# Reading a minibinder's interface with a family 2 glycosyltransferase

The target is a glycosyltransferase family 2 protein from Gammaproteobacteria, possibly just one domain of it: MRCALVIPTRNAGAHLDRLLPALAAQRRQPDSILVVDSRSSDDTVERFRAFGARVEVIEPASFNHGGTRRWASQQVEADALVYLS

The starting design is an 82-residue minibinder: QRVDVVVYGSGPLFDLEEIFEEAEKHSDKFEGEKFVVIAVQRKDGTTELYIIPEEEADEKYEELYEELEEDETIMLLEYLDN

Predicted starting complex, target first:
């Protein structure tokens, strides 16, 4: 079963110091990671890309959780989607 | 449509293997009906699971998201028809 991890984000900063090691430590790794970034001004995008995630940058006014999740489900080829905030 | 809360006392923020295992345990309950699993990791390290019909997912997710504290995390698992 293929699993896609979808992460909406903006200016995650120090949170990535906890999140990225936790993702790397998962016994079950997602098959793909899609980050939906609401125009971060810090190094969030660079850090997610270096981790191996696909990053799509959107306008902040375009963001809502339900809509972003549905849009993301159309962008991935997976059997399951995990939406992590 | 019943909200089930399952608490685990295991360490890290979230464990994808455990969430999929819990989803499989409840899949028969929703036979023929789409469902989602919402997991909330609380500050004290406990995880709450909400296993609910798909049509209730957006409202419940927003409710739980608005109640999150800074160090808490929420995730939603859904199966796709792809």

The binder's fourth strand pairs, backbone to backbone, with the target's segment from Asp79 to Ser85. On one side, the binder's first helix and the loop before it cover a hydrophobic patch around target Val82 and Leu84, bordered by Arg27 and Arg28. On the other, its second helix meets target His65, Arg69 and Arg70.

Every structure and every change in binding here is predicted by computation, and none has been confirmed by measurement. Each variant is made from the baseline, the best design so far, and is compared with it. Mutations are always in the binder, and since they come in groups, their individual effects remain inferences.

## The pairing strand and its flanks

Is complex formation favored or disfavored by Leu16 to Glu, Leu76 to Ile and Leu80 to Ala? Leu16 rests on target Val82 and hydrogen-bonds through the backbone to Gln26. Leu76 lies against target Arg69, and Leu80 covers the target's Ala78 to Leu81.

Result: Disfavored, the prediction says. Glu16 forms a salt bridge with target Arg28 but gives up both earlier contacts. Ile76 behaves like the leucine, while the new alanine reaches only target Asp79. Lost hydrophobic cover probably outweighs the added charge pair.

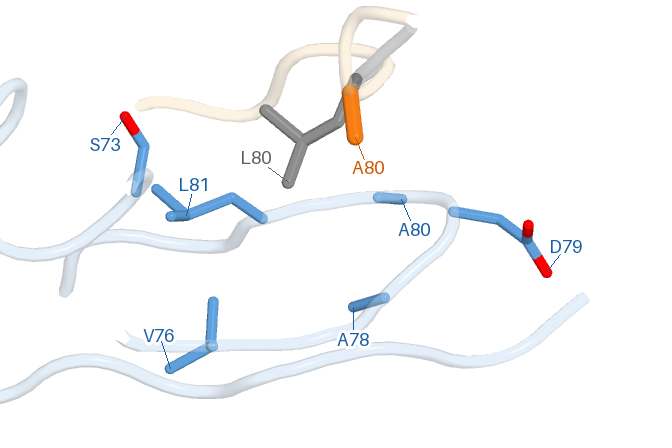
Leu80 to Ala near target Ala78, Asp79, Ala80 and Leu81, with the old side chain gray, the new one orange and target residues blue. Dashes in these pictures mark polar contacts in a single prediction; the text counts only contacts that most of the models share.

Do Ala57 to Leu, Asp58 to Glu and Met75 to Arg leave affinity intact? Ala57 grazes target Arg69, Asp58 forms salt bridges with target Arg69 and Arg70, and Met75 lies across target Val82 and Leu84.

Result: No, predicted affinity drops sharply. Leu57 and Glu58 keep their predecessors' contacts, but Arg75 loses target Val82. A charge placed on the hydrophobic patch is the likeliest cause.

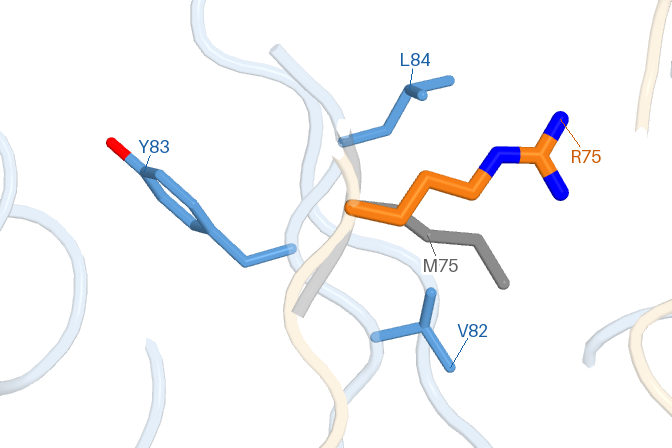
Met75 to Arg beside target Val82, Tyr83 and Leu84.

Does the variant with Phe14 to Leu, Thr47 to Val and Thr73 to Ser improve binding? Phe14 touches target Leu23, Gln26 and Leu84. Thr47 is off the interface, and Thr73 skims target Leu84 and Ser85.

Result: No; modelled binding is about the same, so the baseline stays. Leu14 only brushes target Gln26, Ser73 only brushes target Ser85, and Val47 stays clear. The contacts do not explain why losing the ring costs so little.

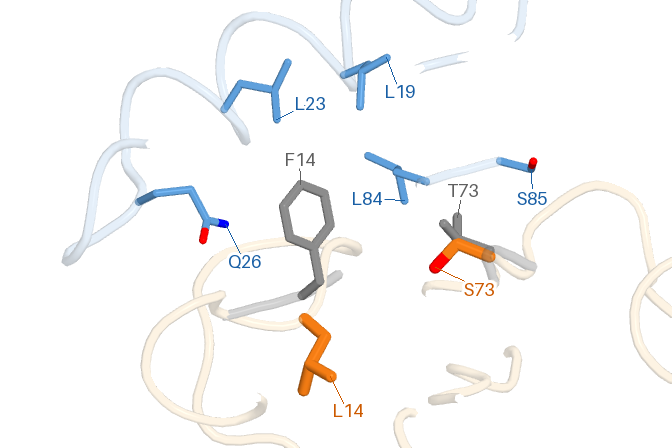
Phe14 to Leu and Thr73 to Ser, with target Leu23, Gln26, Leu84 and Ser85.

## The first helix and the loop before it

Put plainly, do Leu16 to Ile, Ser27 to Lys and Tyr50 to Arg help or harm binding? Leu16 contacts target Gln26 and Val82, while the other two have no lasting partner on the target.

Result: They help, by prediction, and all three enter the baseline. Ile16 keeps the backbone hydrogen bond and settles against target Gln26 and Arg28. Binder Glu17 and Glu21 gain salt bridges to target Arg28 and Arg27, respectively. The branched side chain may seat the helix better, though Lys27 and Arg50, still off the interface, could contribute indirectly.

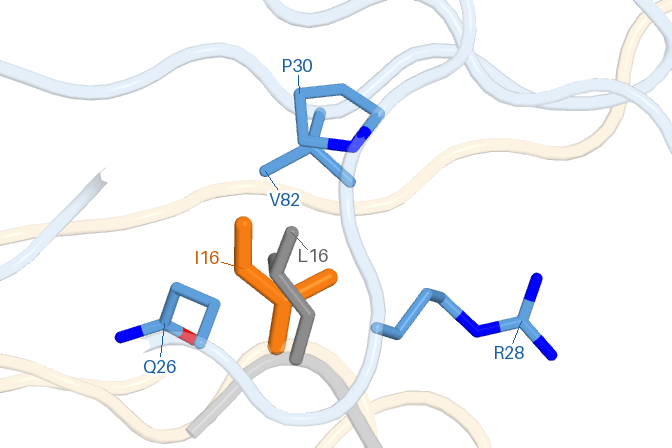
Leu16 to Ile among target Gln26, Arg28, Pro30 and Val82.

Should we expect Leu13 to Ile, Phe14 to Arg and Glu17 to Lys to leave binding intact or change it? Leu13 touches target Ala22, Phe14 contacts target Gln26 and Leu84, and Glu17 lies along target Arg27 and pairs with Arg28.

Result: Expect a change for the worse. Ile13 adds target Leu19, but Arg14 and Lys17 make only glancing contact, and binder Glu21 loses its salt bridge. Positive charges are probably unwelcome near the target's arginines.

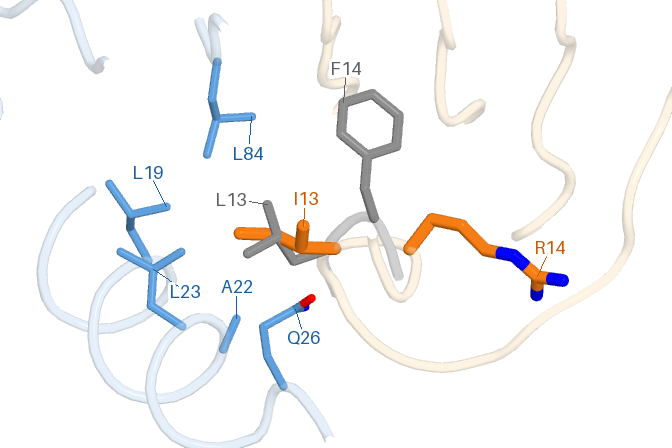
Leu13 to Ile and Phe14 to Arg, facing target Leu19, Ala22, Leu23, Gln26 and Leu84.

True or false: the variant with Ile16 to Val, Phe20 to Trp and Asp71 to Pro would outperform the baseline? Ile16 sits against target Gln26 and Arg28. Phe20 nestles among target Met1, Cys3, Arg28, Ala80 and Val82, and Asp71 pairs with target Arg18.

Result: False, it is predicted to underperform. Val16 loses the backbone hydrogen bond, Trp20 retains only target Met1 and Ala80, and Pro71 gives up the salt bridge. Valine may be too short for its place and tryptophan too bulky for the hollow.

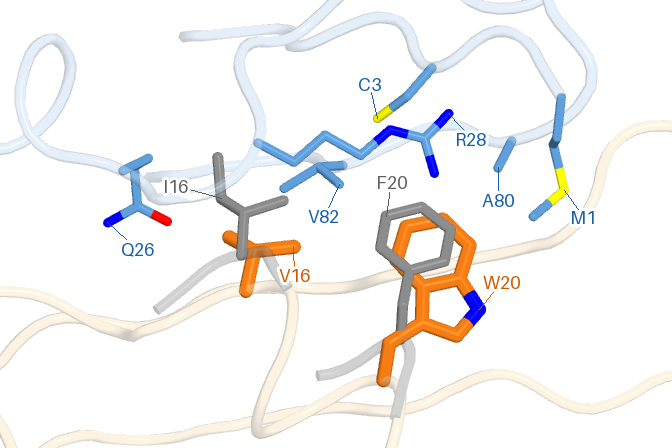
Phe20 to Trp and Ile16 to Val, with target Met1, Cys3, Gln26, Arg28, Ala80 and Val82.

## The second helix and the strand beside it

Do Pro12 to Gln, Tyr65 to Leu and Leu76 to Arg favor or disfavor complex formation? Pro12 skims target Arg18, and Tyr65 leans on target His65 and Ser85. Leu76 lies against target Arg69 while its backbone pairs with Tyr83.

Result: They strongly disfavor it in the model, and the binder sits differently. Gln12 changes little, Leu65 keeps only target His65, and Arg76 comes away altogether. Binder Val3 now pairs with the target's backbone at Asp79 and Leu81. Repulsion between binder Arg76 and target Arg69 plausibly drives the rearrangement.

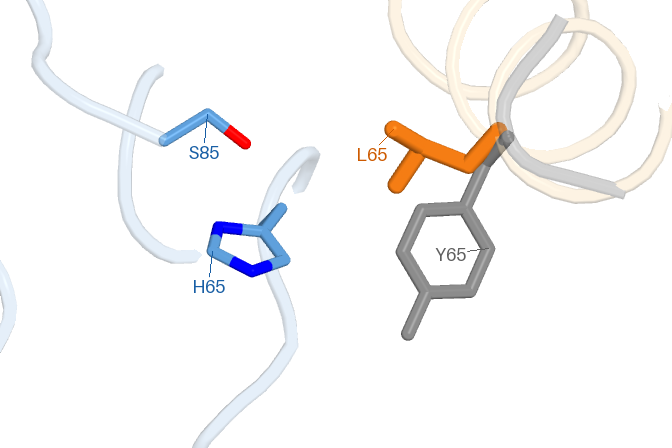
Tyr65 to Leu near target His65 and Ser85, with the old binder laid onto the new pose.

Does affinity stay intact with Thr73 to Ile, Glu78 to Asp and Tyr79 to Ala? Thr73 touches target Leu84, Glu78 forms a salt bridge with target Arg69 and backbone bonds with Leu81, and Tyr79 rests on target Met1.

Result: No, computed affinity drops. Ile73 and Asp78 preserve those contacts, but Ala79 cannot reach target Met1, and binder Phe20 slips off target Cys3 and Arg28. The missing ring may have helped brace this corner.

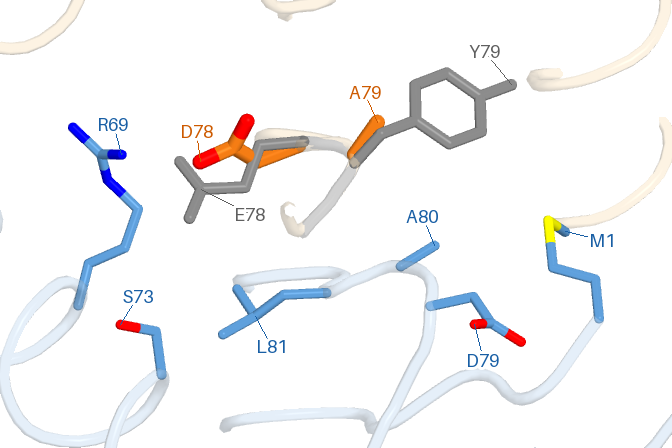
Glu78 to Asp and Tyr79 to Ala, with target Met1, Arg69, Asp79, Ala80 and Leu81.

Is the variant with Ala57 to Trp, Ile74 to Met and Leu77 to Phe an improvement? Ala57 grazes target Arg69, Ile74 meets target Ser85 with both backbone and side chain, and Leu77 lightly touches the target's Ala80 to Val82.

Result: No, it is a large predicted regression. Trp57 spreads over target His65, Gly66 and Arg69, Phe77 reaches target Ala80, and Met74 keeps only its backbone bond. Target Arg69 trades binder Asp58 for Glu54. The added bulk may crowd an existing fit, so new contacts need not mean progress.

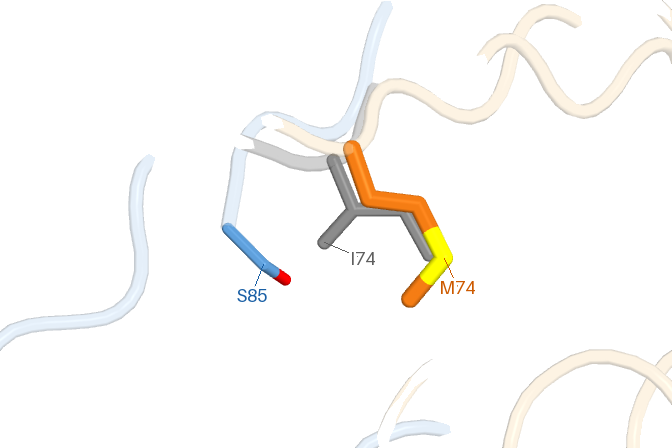
Ile74 to Met beside target Ser85.

Do Asp58 to Leu and Tyr79 to Phe help or harm? Asp58 pairs with target Arg69 and Arg70, and Tyr79 rests on target Met1.

Result: They harm predicted binding. Phe79 keeps target Met1 and adds Ala80, whereas Leu58 only grazes target Gly66 and Arg69. The lost salt bridges are the natural suspect, since leucine cannot offset the arginines' charge.

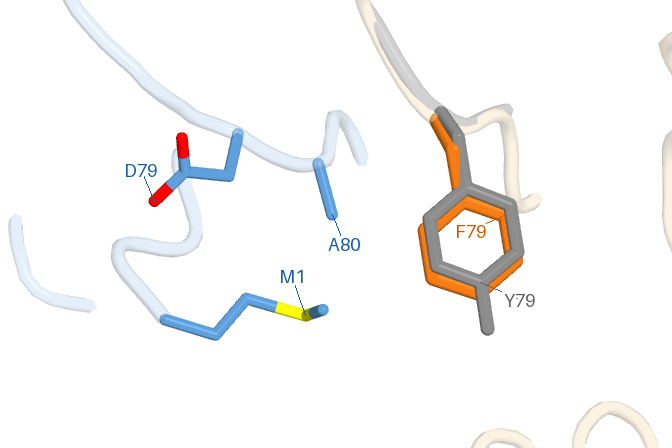
Tyr79 to Phe near target Met1, Asp79 and Ala80.

Should we expect Pro12 to Val, Glu21 to Ala and Leu77 to Ala to preserve binding or change it? Pro12 skims target Arg18, Glu21 pairs with target Arg27, and Leu77 lightly touches the target strand.

Result: Expect it to change for the worse. Val12 and Ala77 make only faint contacts, and Ala21 loses the salt bridge. Binder Ile16, Glu17 and Phe20 each shed contact too, suggesting that the first helix loosens.

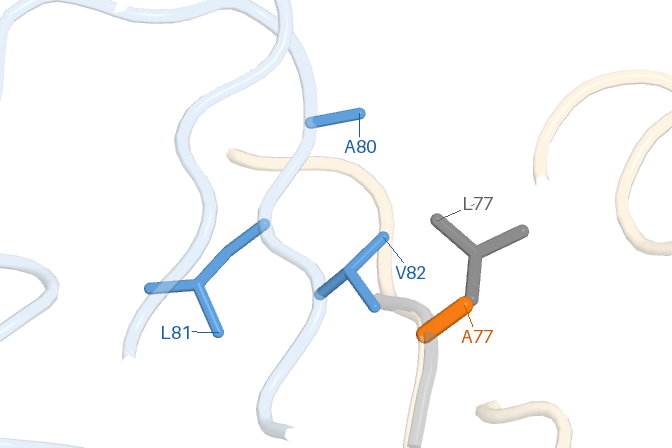
Leu77 to Ala opposite target Ala80, Leu81 and Val82.

True or false: Ile19 to Leu with Tyr61 to Phe would outperform the baseline? Ile19 makes no persistent contact. Tyr61 lies against target His65 and Tyr83 and hydrogen-bonds to Ser85.

Result: True, according to the prediction, and both mutations join the baseline. Binder Leu19 reaches target Val82, as does binder Leu77. Phe61 keeps target His65 and Tyr83 without the hydrogen bond. Fuller cover of the hydrophobic patch may explain the gain, and the hydroxyl appears dispensable.

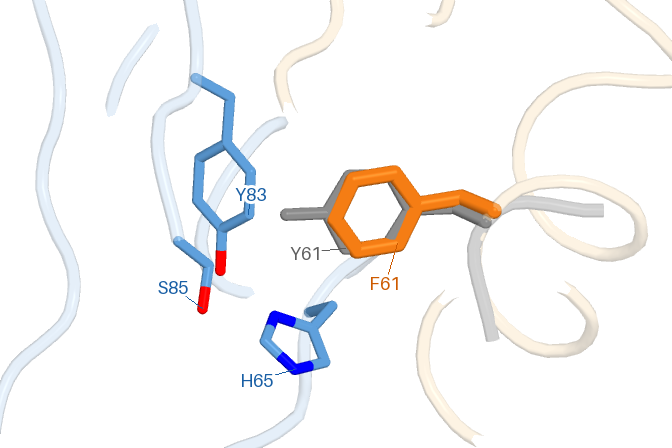
Tyr61 to Phe among target His65, Tyr83 and Ser85.

## The charged rim and the hydrophobic patch

Is the complex favored or disfavored by Glu18 to Asp, Asp71 to Trp and Ile74 to Leu? Glu18 brushes target Arg27, Asp71 pairs with target Arg18, and Ile74 sits against target Ser85.

Result: Disfavored in the model. Asp18 changes little, Trp71 exchanges the salt bridge for contact with target His15, and Leu74 keeps only its backbone bond. Binder Phe14 also leaves target Ala22 and Leu23. The changes at 71 and 74 seem the likelier causes.

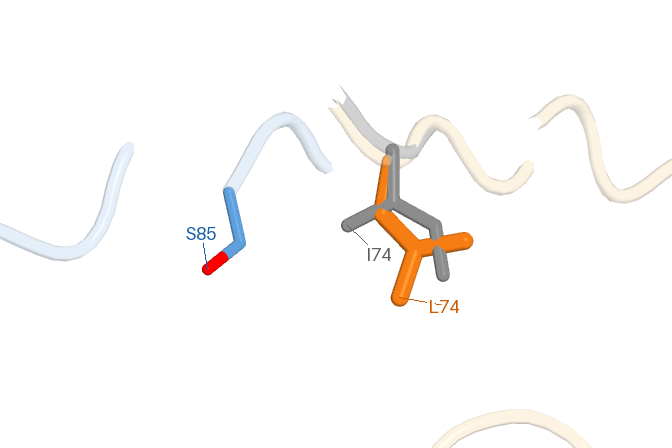
Ile74 to Leu beside target Ser85.

Do Glu21 to Arg and Tyr65 to Arg leave affinity intact? Glu21 pairs with target Arg27, and Tyr65 leans on target His65.

Result: No, predicted affinity falls. Arg65 gains hydrogen bonds to target His65 and Ser85, but Arg21 puts a positive charge next to target Arg27. Turning attraction into repulsion probably costs more than those bonds return.

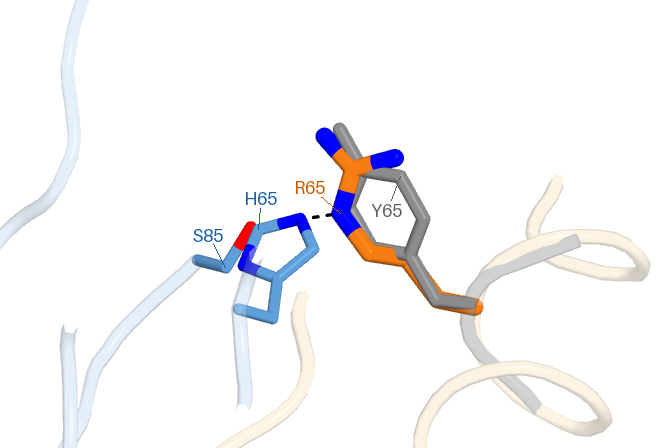
Tyr65 to Arg with target His65 and Ser85.

Does the variant with Phe20 to Tyr and Asp71 to Trp bind better? Phe20 fills the hollow between target Met1, Cys3, Arg28, Ala80 and Val82, and Asp71 pairs with target Arg18.

Result: No, the model shows a large regression. Tyr20 retains only target Met1, while Trp71 lies on target His15 and Arg18 without a salt bridge. Trp71 also appeared in an earlier, milder decline, which hints that the hollow tolerates a hydroxyl poorly.

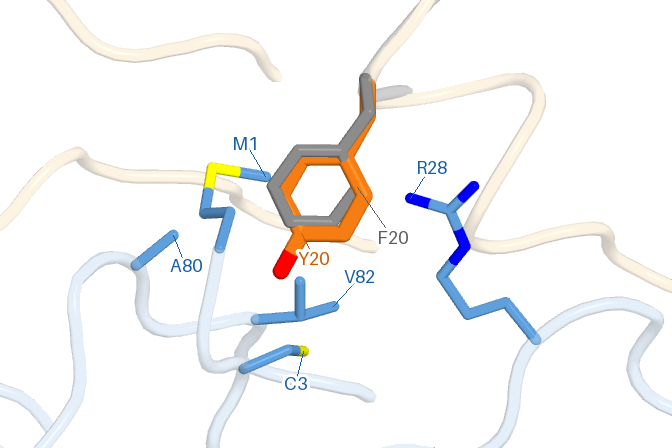
Phe20 to Tyr among target Met1, Cys3, Arg28, Ala80 and Val82.

Plainly, do Leu13 to His and Glu18 to Asp help or harm? Leu13 touches target Arg18, Leu19 and Ala22, and Glu18 brushes target Arg27.

Result: Neither, really, as far as the prediction goes, so the baseline stays. His13 keeps only target Ala22, while Asp18 forms a salt bridge with target Arg27. The changes may cancel, or both positions may simply be forgiving.

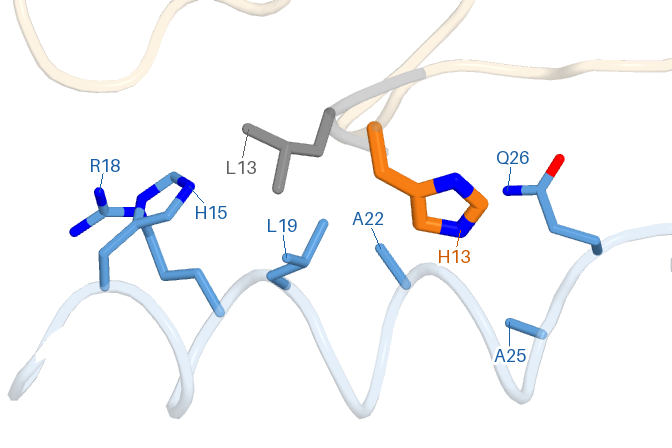
Leu13 to His near target Arg18, Leu19 and Ala22.

Should we expect Asp58 to Arg and Tyr79 to Glu to leave binding intact? Asp58 pairs with target Arg69 and Arg70, and Tyr79 covers target Met1 and Ala80.

Result: No, expect it to become much worse. Arg58 loses contact with the target, and Glu79 only skims target Asp79 and Ala80. Each mutation removes a useful contact and brings a charge near its own kind, which likely compounds the damage.

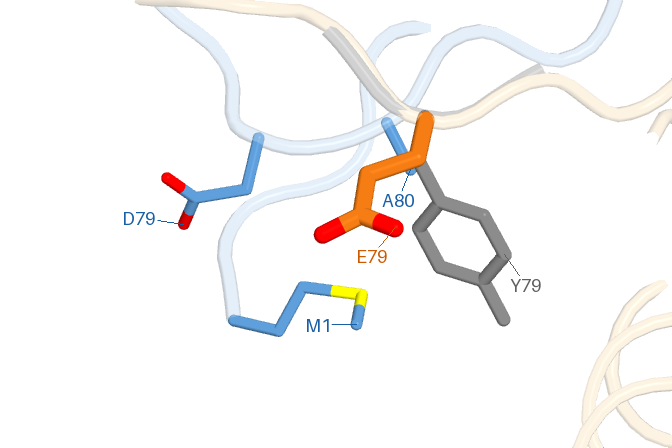
Tyr79 to Glu near target Met1, Asp79 and Ala80.

True or false: Glu62 to Gln with Leu76 to Met would outperform the baseline? Glu62 rests on target His65, and Leu76 lies against target Arg69 with its backbone paired to Tyr83.

Result: False, it is predicted to underperform. Met76 keeps the leucine's contacts, while Gln62 retains only a light touch on target His65. Losing an acid beside a basic surface may matter, but the contacts give no clear explanation.

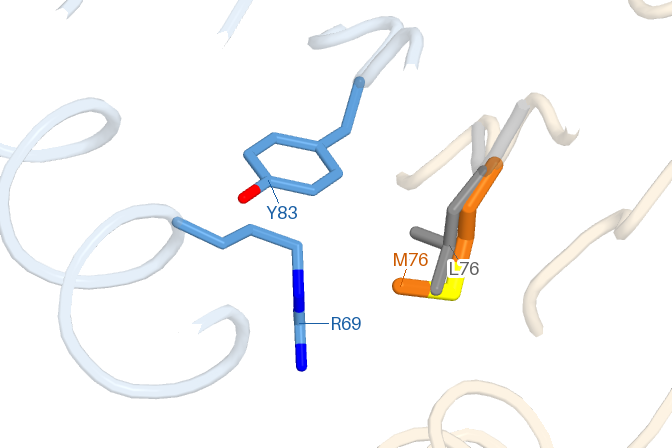
Leu76 to Met with target Arg69 and Tyr83.

Is complex formation favored or disfavored by Pro12 to Ala and Leu19 to Val? Pro12 skims target Ala22, and the binder's Leu19 touches target Val82.

Result: Disfavored, by computation. Neither new residue holds a contact, and binder Leu13 leaves target Arg18, Leu19 and Ala22. Valine, like the original isoleucine, seems unable to reach the patch, and losing proline may relax the loop.

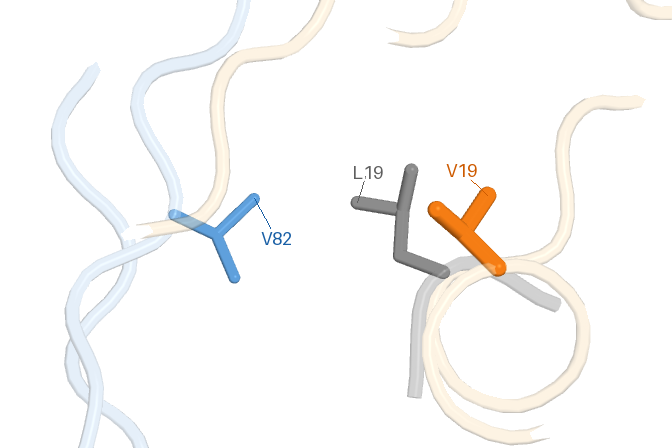
Leu19 to Val opposite target Val82.

## The interface as a whole

The best design carries Leu16 to Ile, Ile19 to Leu, Ser27 to Lys, Tyr50 to Arg and Tyr61 to Phe. It is predicted to bind far better than the starting design, with a confidently modelled interface.

Its sequence is: QRVDVVVYGSGPLFDIEELFEEAEKHKDKFEGEKFVVIAVQRKDGTTELRIIPEEEADEKFEELYEELEEDETIMLLEYLDN

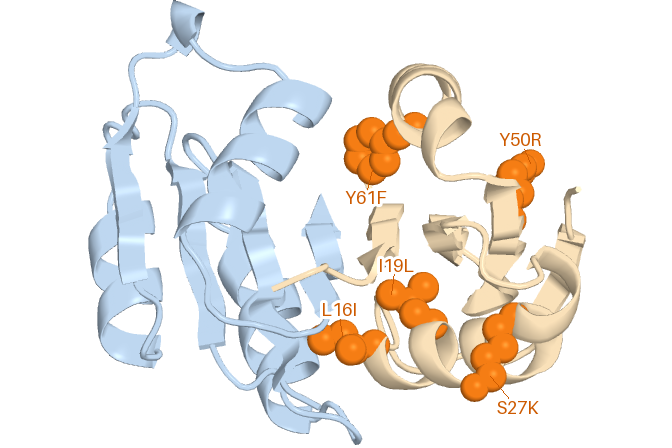
The whole final complex, with the target pale blue, the binder pale orange and side chains that differ from the start shown as orange spheres.

The predictions favor a binder that keeps its backbone paired with the target from Asp79 to Ser85, using binder Ile74, Leu76, Glu78 and Leu80. Around that strand they favor closely fitting nonpolar side chains: Ile16 against target Gln26 and Arg28, Leu19 and Met75 over target Val82, and Phe20 in the hollow by target Cys3. Aromatic rings suit binder position 61, by target His65 and Tyr83, and position 79, by target Met1.

At the rim they favor acids facing the target's arginines: binder Glu17 and Glu21 toward Arg28 and Arg27, Asp58 and Glu78 toward Arg69, and Asp71 toward Arg18. Binder positions 13, 14 and 18 appear to allow some substitution. The predictions argue against positive charge facing those arginines, charge on the hydrophobic patch, larger rings at binder position 20, added bulk at 57, and trimming side chains that cover the target's nonpolar surface at 16, 19, 79 and 80.